# Nanobody variants against a bacterial cupin domain-containing protein

Target, a bacterial cupin domain-containing protein: MADARVAPDNTPSMDLRGIPFQPTRHHGVAIHFYYSDRERGHAAVMIKMAPGSSYPRHRHKGAEELLILQGGYRDELGEHRAGEFVRYEDGSTHHPVALPGEDCVFFAIAQEGIELL

Starting nanobody, numbered sequentially along the chain: QVKLEESGGGLVQAGGSLRLSCAASERILSNSSAAWFRQAPGAEREFVAVIFRLGGFTYYADSVKGRFTISRDNAKVTVYLQMNNLKREDTAVYFCAVSKFPSGKKISRSERYWGQGTQVTVSS

Predicted structure:
């Protein structure tokens, strides 16, 4: 039947009610921290981006890994949608822009945070 | 080719337990993140749990938090979902997803692999 690598039409849906998102200073972008270690820059967060909103171009200061739970965003690697994991290694840069349609919601683990460019 | 093979599903009474396994055909789990999803008849596929490569952090859907545990055994190249105190609403086909990242790249999207699913049926 289907190859295990096949991207199915079954886009995951999630019950994201009850996540206490707080607005950020970036229009259309909200965040909820599950974990934060200020000394090391470790964080585990849920981020919500309204369609068409963007986060400023930034450089990752350490590894970051995301799981997209709803919607998607586009950056220099192309589109990333619900069900996908994306990894950014130390020193990588990108400028994510949320795709049209529903809010882009993703869970992210960061080890050293980011540096705005 | 990476292949994922889920097992451990079946019929179980409410309040019971099952452990699902997702075996990968290649040694990819030490450098991969993994998740479980489920789909009930007539419903959209729903996130259940994730275990990240980075730090081994886990996250669970609210509906299963405290009852389900995701884990992995890199030596056996297997991801597990321990499901306790099962309820009728847990009835679904459960899918394992594994995200393999290319080595040696600074920025990568994963190659996402899905299993074929294993049926879990919780009777009252």
């Amino acid at each position: 039947m289907a190859d295990a690598r096949v991207a199915p039409d079954n886009t995951p849906s999630m019950d994201l009610r009850g996540i206490p998102f707080q607005p950020t200073r970036h229009h259309g972008v909200a965040i909820h921290f599950y974990y934060s270690d200020r000394e090391r820059g470790h964080a585990a967060v849920m981020i919500k981006m309204a369609p068409g909103s963007s986060y400023p171009r930034h450089r990752h200061k350490g590894a970051e890994e995301l799981l997209i739970l709803q919607g998607g965003y586009r950056d220099e690697l192309g589109e990333h949608r619900a069900g996908e994991f994306v990894r950014y290694e130390d020193g990588s840069t990108h400028h994510p822009v949320a795709l049209p349609g529903e809010d882009c919601v993703f869970f992210a683990i960061a080890q050293e945070g980011i540096e705005l460019l | 080719q990476v292949k994922l093979e889920e097992s451990g599903g079946g019929l179980v009474q409410a309040g019971g337990s099952l452990r699902l396994s997702c075996a990968a055909s290649e040694r990819i789990l030490s450098n991969s993140s993994a998740a479980w999803f489920r789909q009930a008849p007539g419903a959209e596929r729903e996130f259940v749990a994730v275990i990240f490569r980075l730090g081994g952090f886990t996250y669970y859907a609210d509906s299963v938090k405290g009852r389900f545990t995701i884990s992995r055994d890199n030596a056996k190249v297997t991801v597990y979902l321990q499901m306790n105190n099962l309820k009728r609403e847990d009835t679904a086909v459960y899918f394992c997803a594994v995200s393999k990242f290319p080595s040696g790249k600074k920025i990568s999207r994963s190659e996402r692999y899905w299993g074929q699913g294993t049926q879990v049926t919780v009777s009252s």

All structures and outcomes here come from a model's predictions, not from measurement, and real binding may differ.

## CDR1 and CDR2 near target E65 and R87

The first variant combines S to P at position 33 with R to N at position 53, and is predicted to bind better than the starting nanobody. In CDR1, proline gives up the serine's hydrogen bond to target E65 but stays against target F85. In CDR2, R53 lies close to the like-charged target R87, whereas the neutral N53 makes a backbone hydrogen bond with E65. Relief of charge repulsion is a plausible benefit, though the two effects cannot be separated. Both edits enter the current lead.

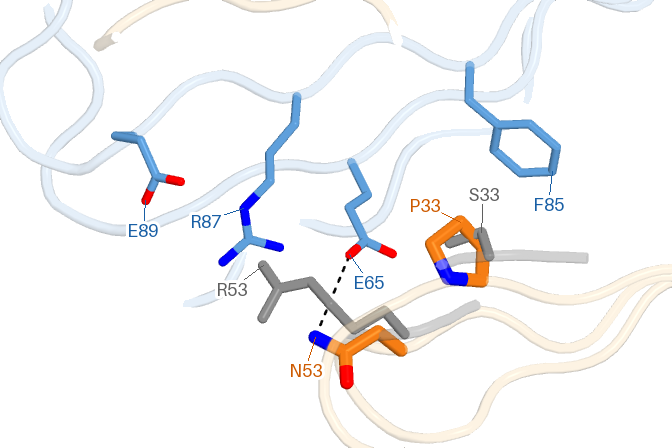
S to P at position 33 and R to N at position 53 near target E65, F85 and R87, with old side chains gray, new ones orange and target residues blue. The close-ups each come from a single predicted structure, whose polar contacts are dashed; the text goes by what most predictions agree on, which may be fewer bonds.

## CDR2 and CDR3 side chains on the target's strands

Y to H at position 59, together with R to L at position 109, leaves predicted binding about the same. In CDR2, histidine keeps the tyrosine's contact with target F107 and exchanges target M14 and M46 for Y34. In CDR3, leucine loses a salt bridge to target E84 and a hydrogen bond to the E79 backbone, and rests against target L77 and H80. Gains and losses may cancel, and neither edit is kept.

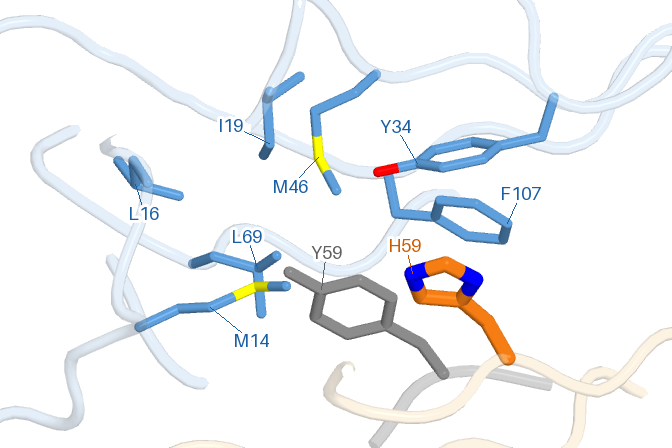
Y to H at position 59, with target M14, Y34, M46 and F107.

F to L at position 101 also makes little predicted difference. The CDR3 phenylalanine covers target F85, V86 and R87, while leucine reaches only R87. The ring's extra coverage appears to add little, and the current lead retains F101.

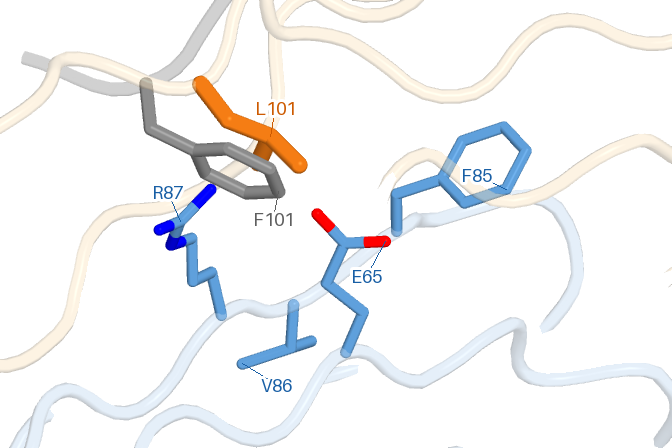
F to L at position 101, with target E65, F85, V86 and R87.

## CDR2 against target residues 63 to 67

With F to V at position 52 and L to K at position 54, the nanobody is predicted to bind far worse. In the current lead, F52 sits among target E65, L66, L67, F85, F107 and I109, and L54 lies against target A63 to E65, I109 and Q111. The variant cannot be placed reliably on the target, so its contacts are unknown. Shrinking the ring or bringing a charge to this partly hydrophobic surface could each be responsible. Both edits are dropped.

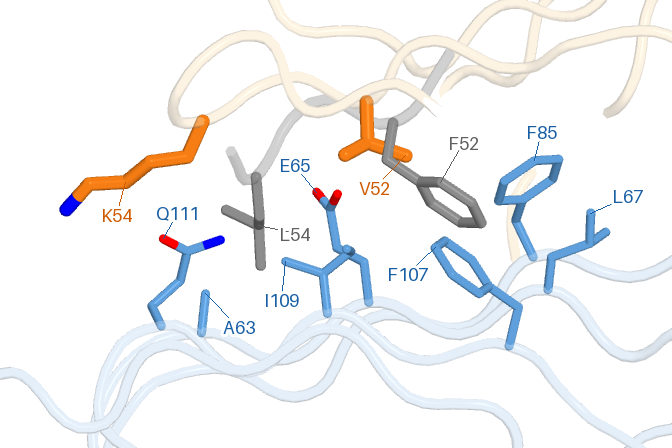
F to V at position 52 and L to K at position 54, with target E65, L67, F107, I109 and Q111.

A single edit, L to G at position 54, is predicted to impair binding. Glycine holds no consistent contact with the target, losing both the leucine's packing and its backbone hydrogen bond to target E65. Binder F52 also parts from target L67. A hydrophobic side chain here probably helps seat the loop, and L54 stays.

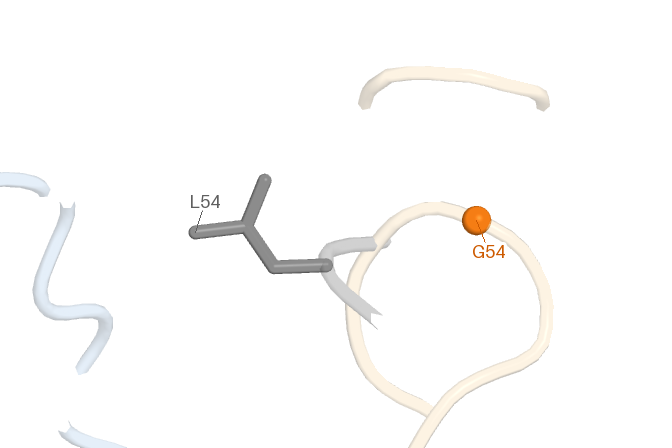
L to G at position 54, with the old binder overlaid on the new pose and no target residue near enough to draw.

## CDR3 and CDR1 around target F85

R to T at position 112 is predicted to improve binding. The CDR3 arginine lies against target G83 and hydrogen bonds to its backbone, whereas threonine only grazes target R5 and G83 to F85. Elsewhere, framework Q39 and E44 gain hydrogen bonds to target N10 and S13, and binder F57 meets target F107. The shorter side chain may let the rest of the interface settle. T112 is carried forward.

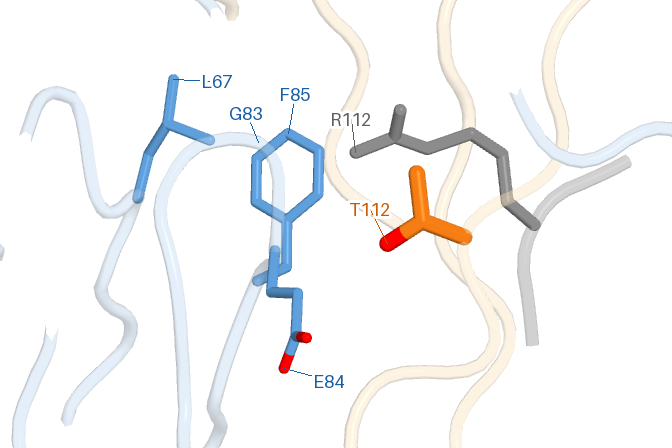
R to T at position 112, with target L67, G83, E84 and F85.

The variant with P to K at position 33 is predicted to bind worse. Both residues touch target E65 and F85, but lysine forms no salt bridge with the glutamate. Hydrogen bonds from binder Q39 to target N10 and from binder R109 to the target L77 backbone disappear. The site may suit a compact residue better, and proline remains.

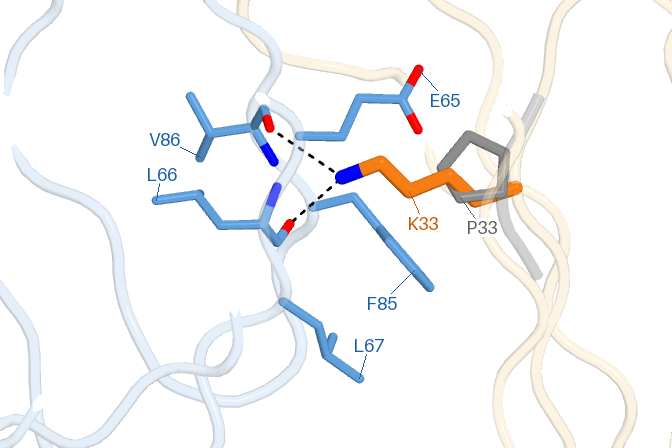
P to K at position 33, with target E65, L66, L67 and F85.

Predicted binding is essentially unchanged by S to T at position 99. Either CDR3 residue rests on target F85, so the extra methyl group finds no new partner. Binder Q39 loses its hydrogen bond to target N10 without evident cost, suggesting that this bond matters little. S99 is retained.

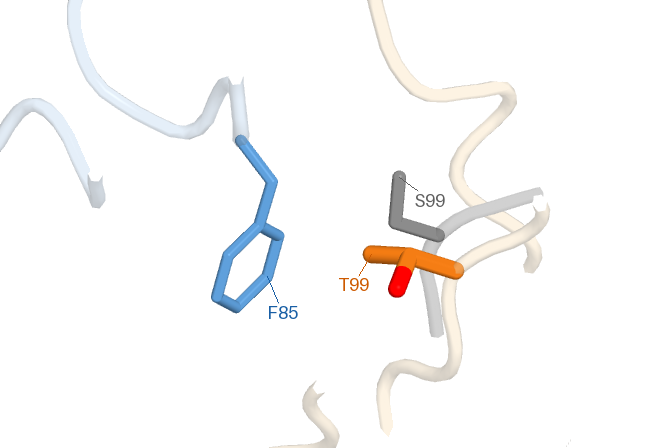
S to T at position 99, with target F85.

## CDR2 near target Y35 and H42

G to I at position 55 gives a variant predicted to bind better. Glycine merely brushes target Q111, while isoleucine fits against target Y35, H42 and I109. Binder F47 and V50 also reach target F107, and binder F57 reaches target Y34. The branched side chain probably buries aromatic and aliphatic surface that glycine leaves uncovered. I55 joins the current lead.

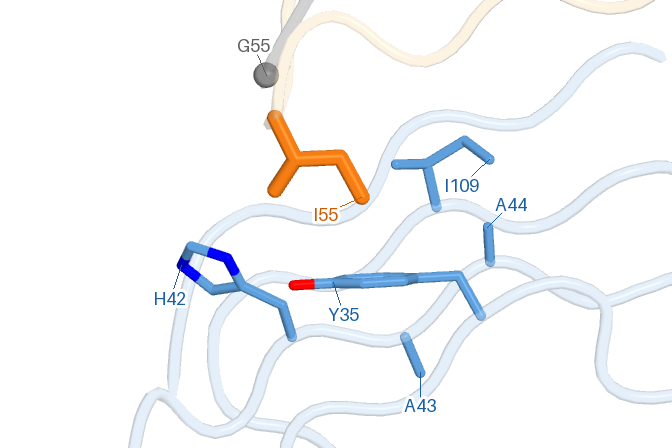
G to I at position 55, with target Y35, H42, A44 and I109.

## CDR1 and CDR3 along target residues 85 to 89

P to L at position 33 is predicted to impair binding. Leucine touches target E65 and F85 as proline does, but framework F47 loses hold of target L67, L69 and F107. Since a charged and a hydrophobic replacement both fare worse, added bulk or the loss of proline's rigidity is a likelier cause than polarity. The edit is discarded.

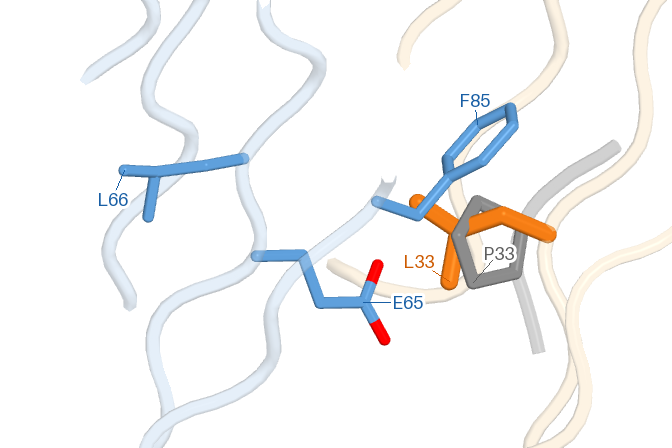
P to L at position 33, with target E65, L66 and F85.

For S to Y at position 108, the prediction is about level with the current lead. The CDR3 serine shares a backbone-to-backbone hydrogen bond with target R87. Tyrosine loses it and lies against target R87 and E89, apparently an even trade, and is not adopted.

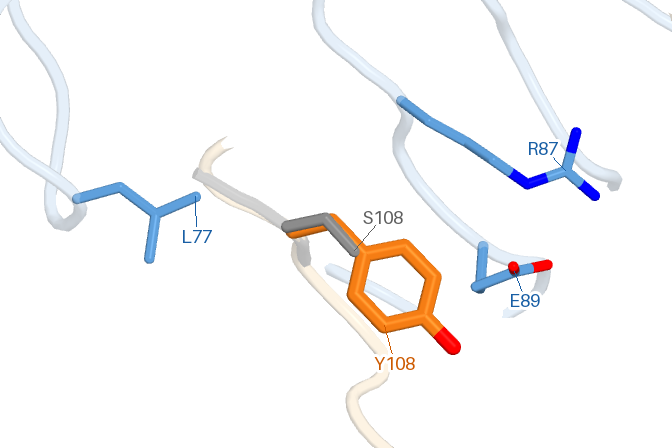
S to Y at position 108, with target L77, R87 and E89.

## CDR2 aromatics around target F107

Changing F to Y at position 52 gives a nanobody predicted to bind far worse. Tyrosine still touches target E65, F107 and I109 and hydrogen bonds to the L67 backbone, but loses the phenylalanine's packing with L66 and L67. Binder F47, V50 and N53 lose their links to target F107, F85 and E65, respectively. The pocket seems closely matched to phenylalanine, so that even an added hydroxyl disturbs its neighbours. F52 stays.

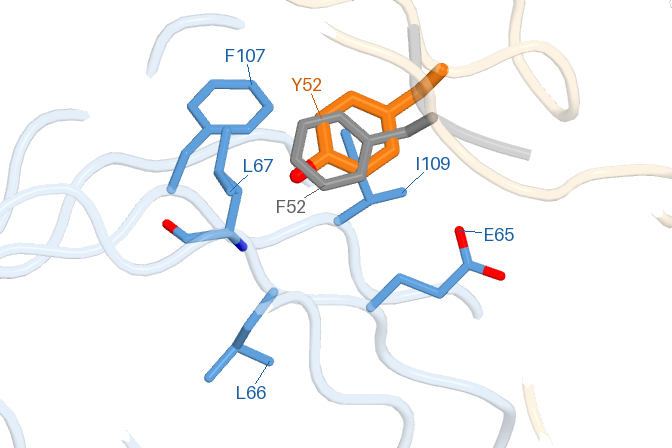
F to Y at position 52, with target E65, L66, L67, F107 and I109.

Y to V at position 59 has no clear effect on predicted binding. Valine keeps contact with target Y34 and F107, while giving up target M14 and the hydrogen bond to Y34. Together with the earlier histidine variant, this suggests a tolerant position. The current lead keeps Y59.

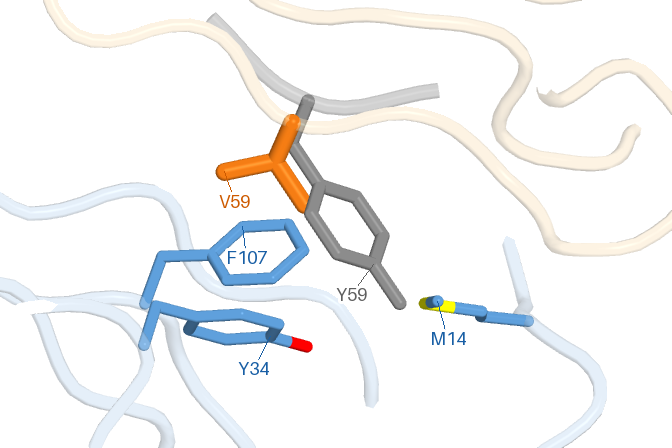
Y to V at position 59, with target M14, Y34 and F107.

## CDR2 near target Q111 and CDR3 near target E84 and E89

L to I at position 54, paired with S to G at position 108, is predicted to improve binding. Isoleucine preserves the leucine's contacts with target A63 to E65, I109 and Q111, including the backbone hydrogen bond. Glycine loses the bond to target R87 and only skims target L77. Binder K106 loses its backbone pairing with target E89, while framework K3 meets target M1. These contacts do not explain the gain, and neither edit can be credited alone. Both are carried forward.

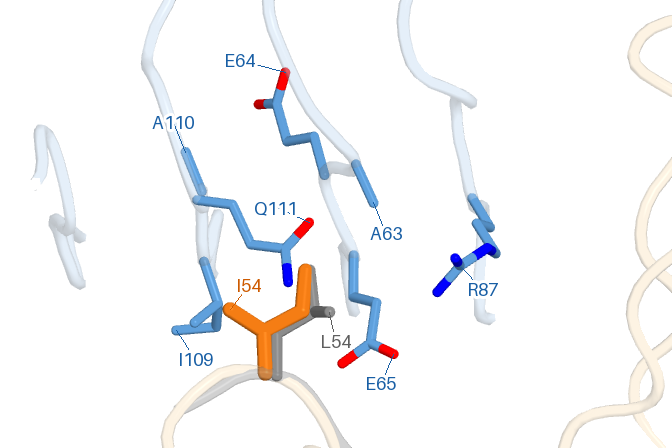
L to I at position 54, with target A63, E64, E65, I109 and Q111.

The variant carrying K to E at position 106 and T to E at position 112 is predicted to bind worse. In the current lead, K106 hydrogen bonds to the target D90 backbone, whereas E106 only grazes target E89. E112 keeps the threonine's contact with target E84 and its hydrogen bond to the F85 backbone, but no longer packs with F85. Both glutamates sit near acidic target residues, so repulsion at either site could contribute. Neither is kept.

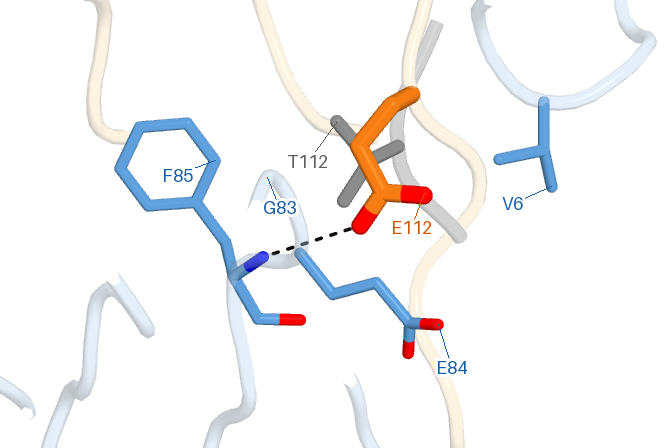
T to E at position 112, with target V6, G83, E84 and F85.

## CDR1 between target F85 and L67

A to Y at position 35 is predicted to impair binding. The binder's alanine sits against target F85, whereas tyrosine contacts target L67 and the whole pose shifts. Some contacts form elsewhere, but binder K3, P33 and E44 lose target M1, E65 and S13, respectively. The ring is probably too large for the space, and alanine stays.

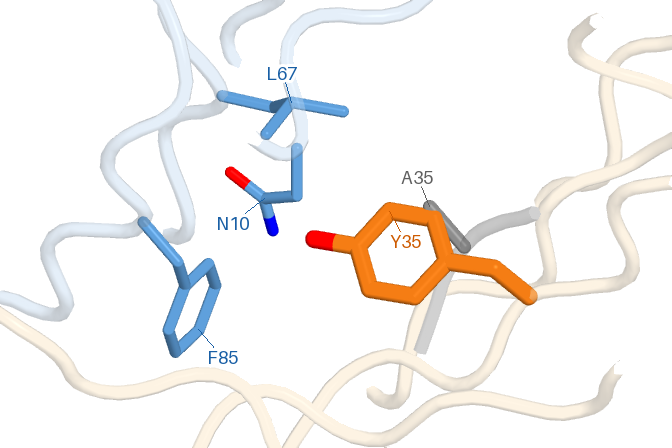
A to Y at position 35, with target N10, L67 and F85.

## What the predictions favor

The best design overall carries P33, N53, I54, I55, G108 and T112. It is predicted to bind far better than the starting nanobody, and its interface is modelled with confidence.

Final sequence: QVKLEESGGGLVQAGGSLRLSCAASERILSNSPAAWFRQAPGAEREFVAVIFNIIGFTYYADSVKGRFTISRDNAKVTVYLQMNNLKREDTAVYFCAVSKFPSGKKIGRSETYWGQGTQVTVSS

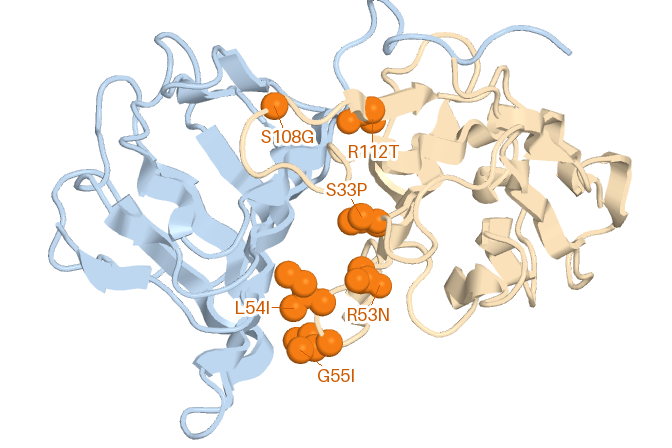
The whole final complex, with the target pale blue, the binder pale orange and side chains that differ from the start as orange spheres.

The predictions favor a hydrophobic CDR2 against the target's strands. Binder position 52 is best served by phenylalanine, set among target L66, L67, F85, F107 and I109 and flanked by binder F47 and V50. Position 54 suits leucine or isoleucine, and isoleucine at 55 extends the interface to target Y35 and H42.

Around target F85, the models prefer compact binder residues: proline at 33, alanine at 35, serine or threonine at 99, and threonine at 112. Neutral asparagine at 53 appears to suit the neighbourhood of target R87, though it is tested only alongside P33. Binder positions 59, 101 and 108 seem more permissive. Framework contacts with target P12 to M14 persist in the final design, but no edit tests them directly.

The predictions argue against tyrosine at binder position 52, glycine at 54, and bulky side chains at 33 or 35. They also disfavor the pairing of V52 with K54, and the pairing of E106 with E112 beside the target's acidic E84 and E89.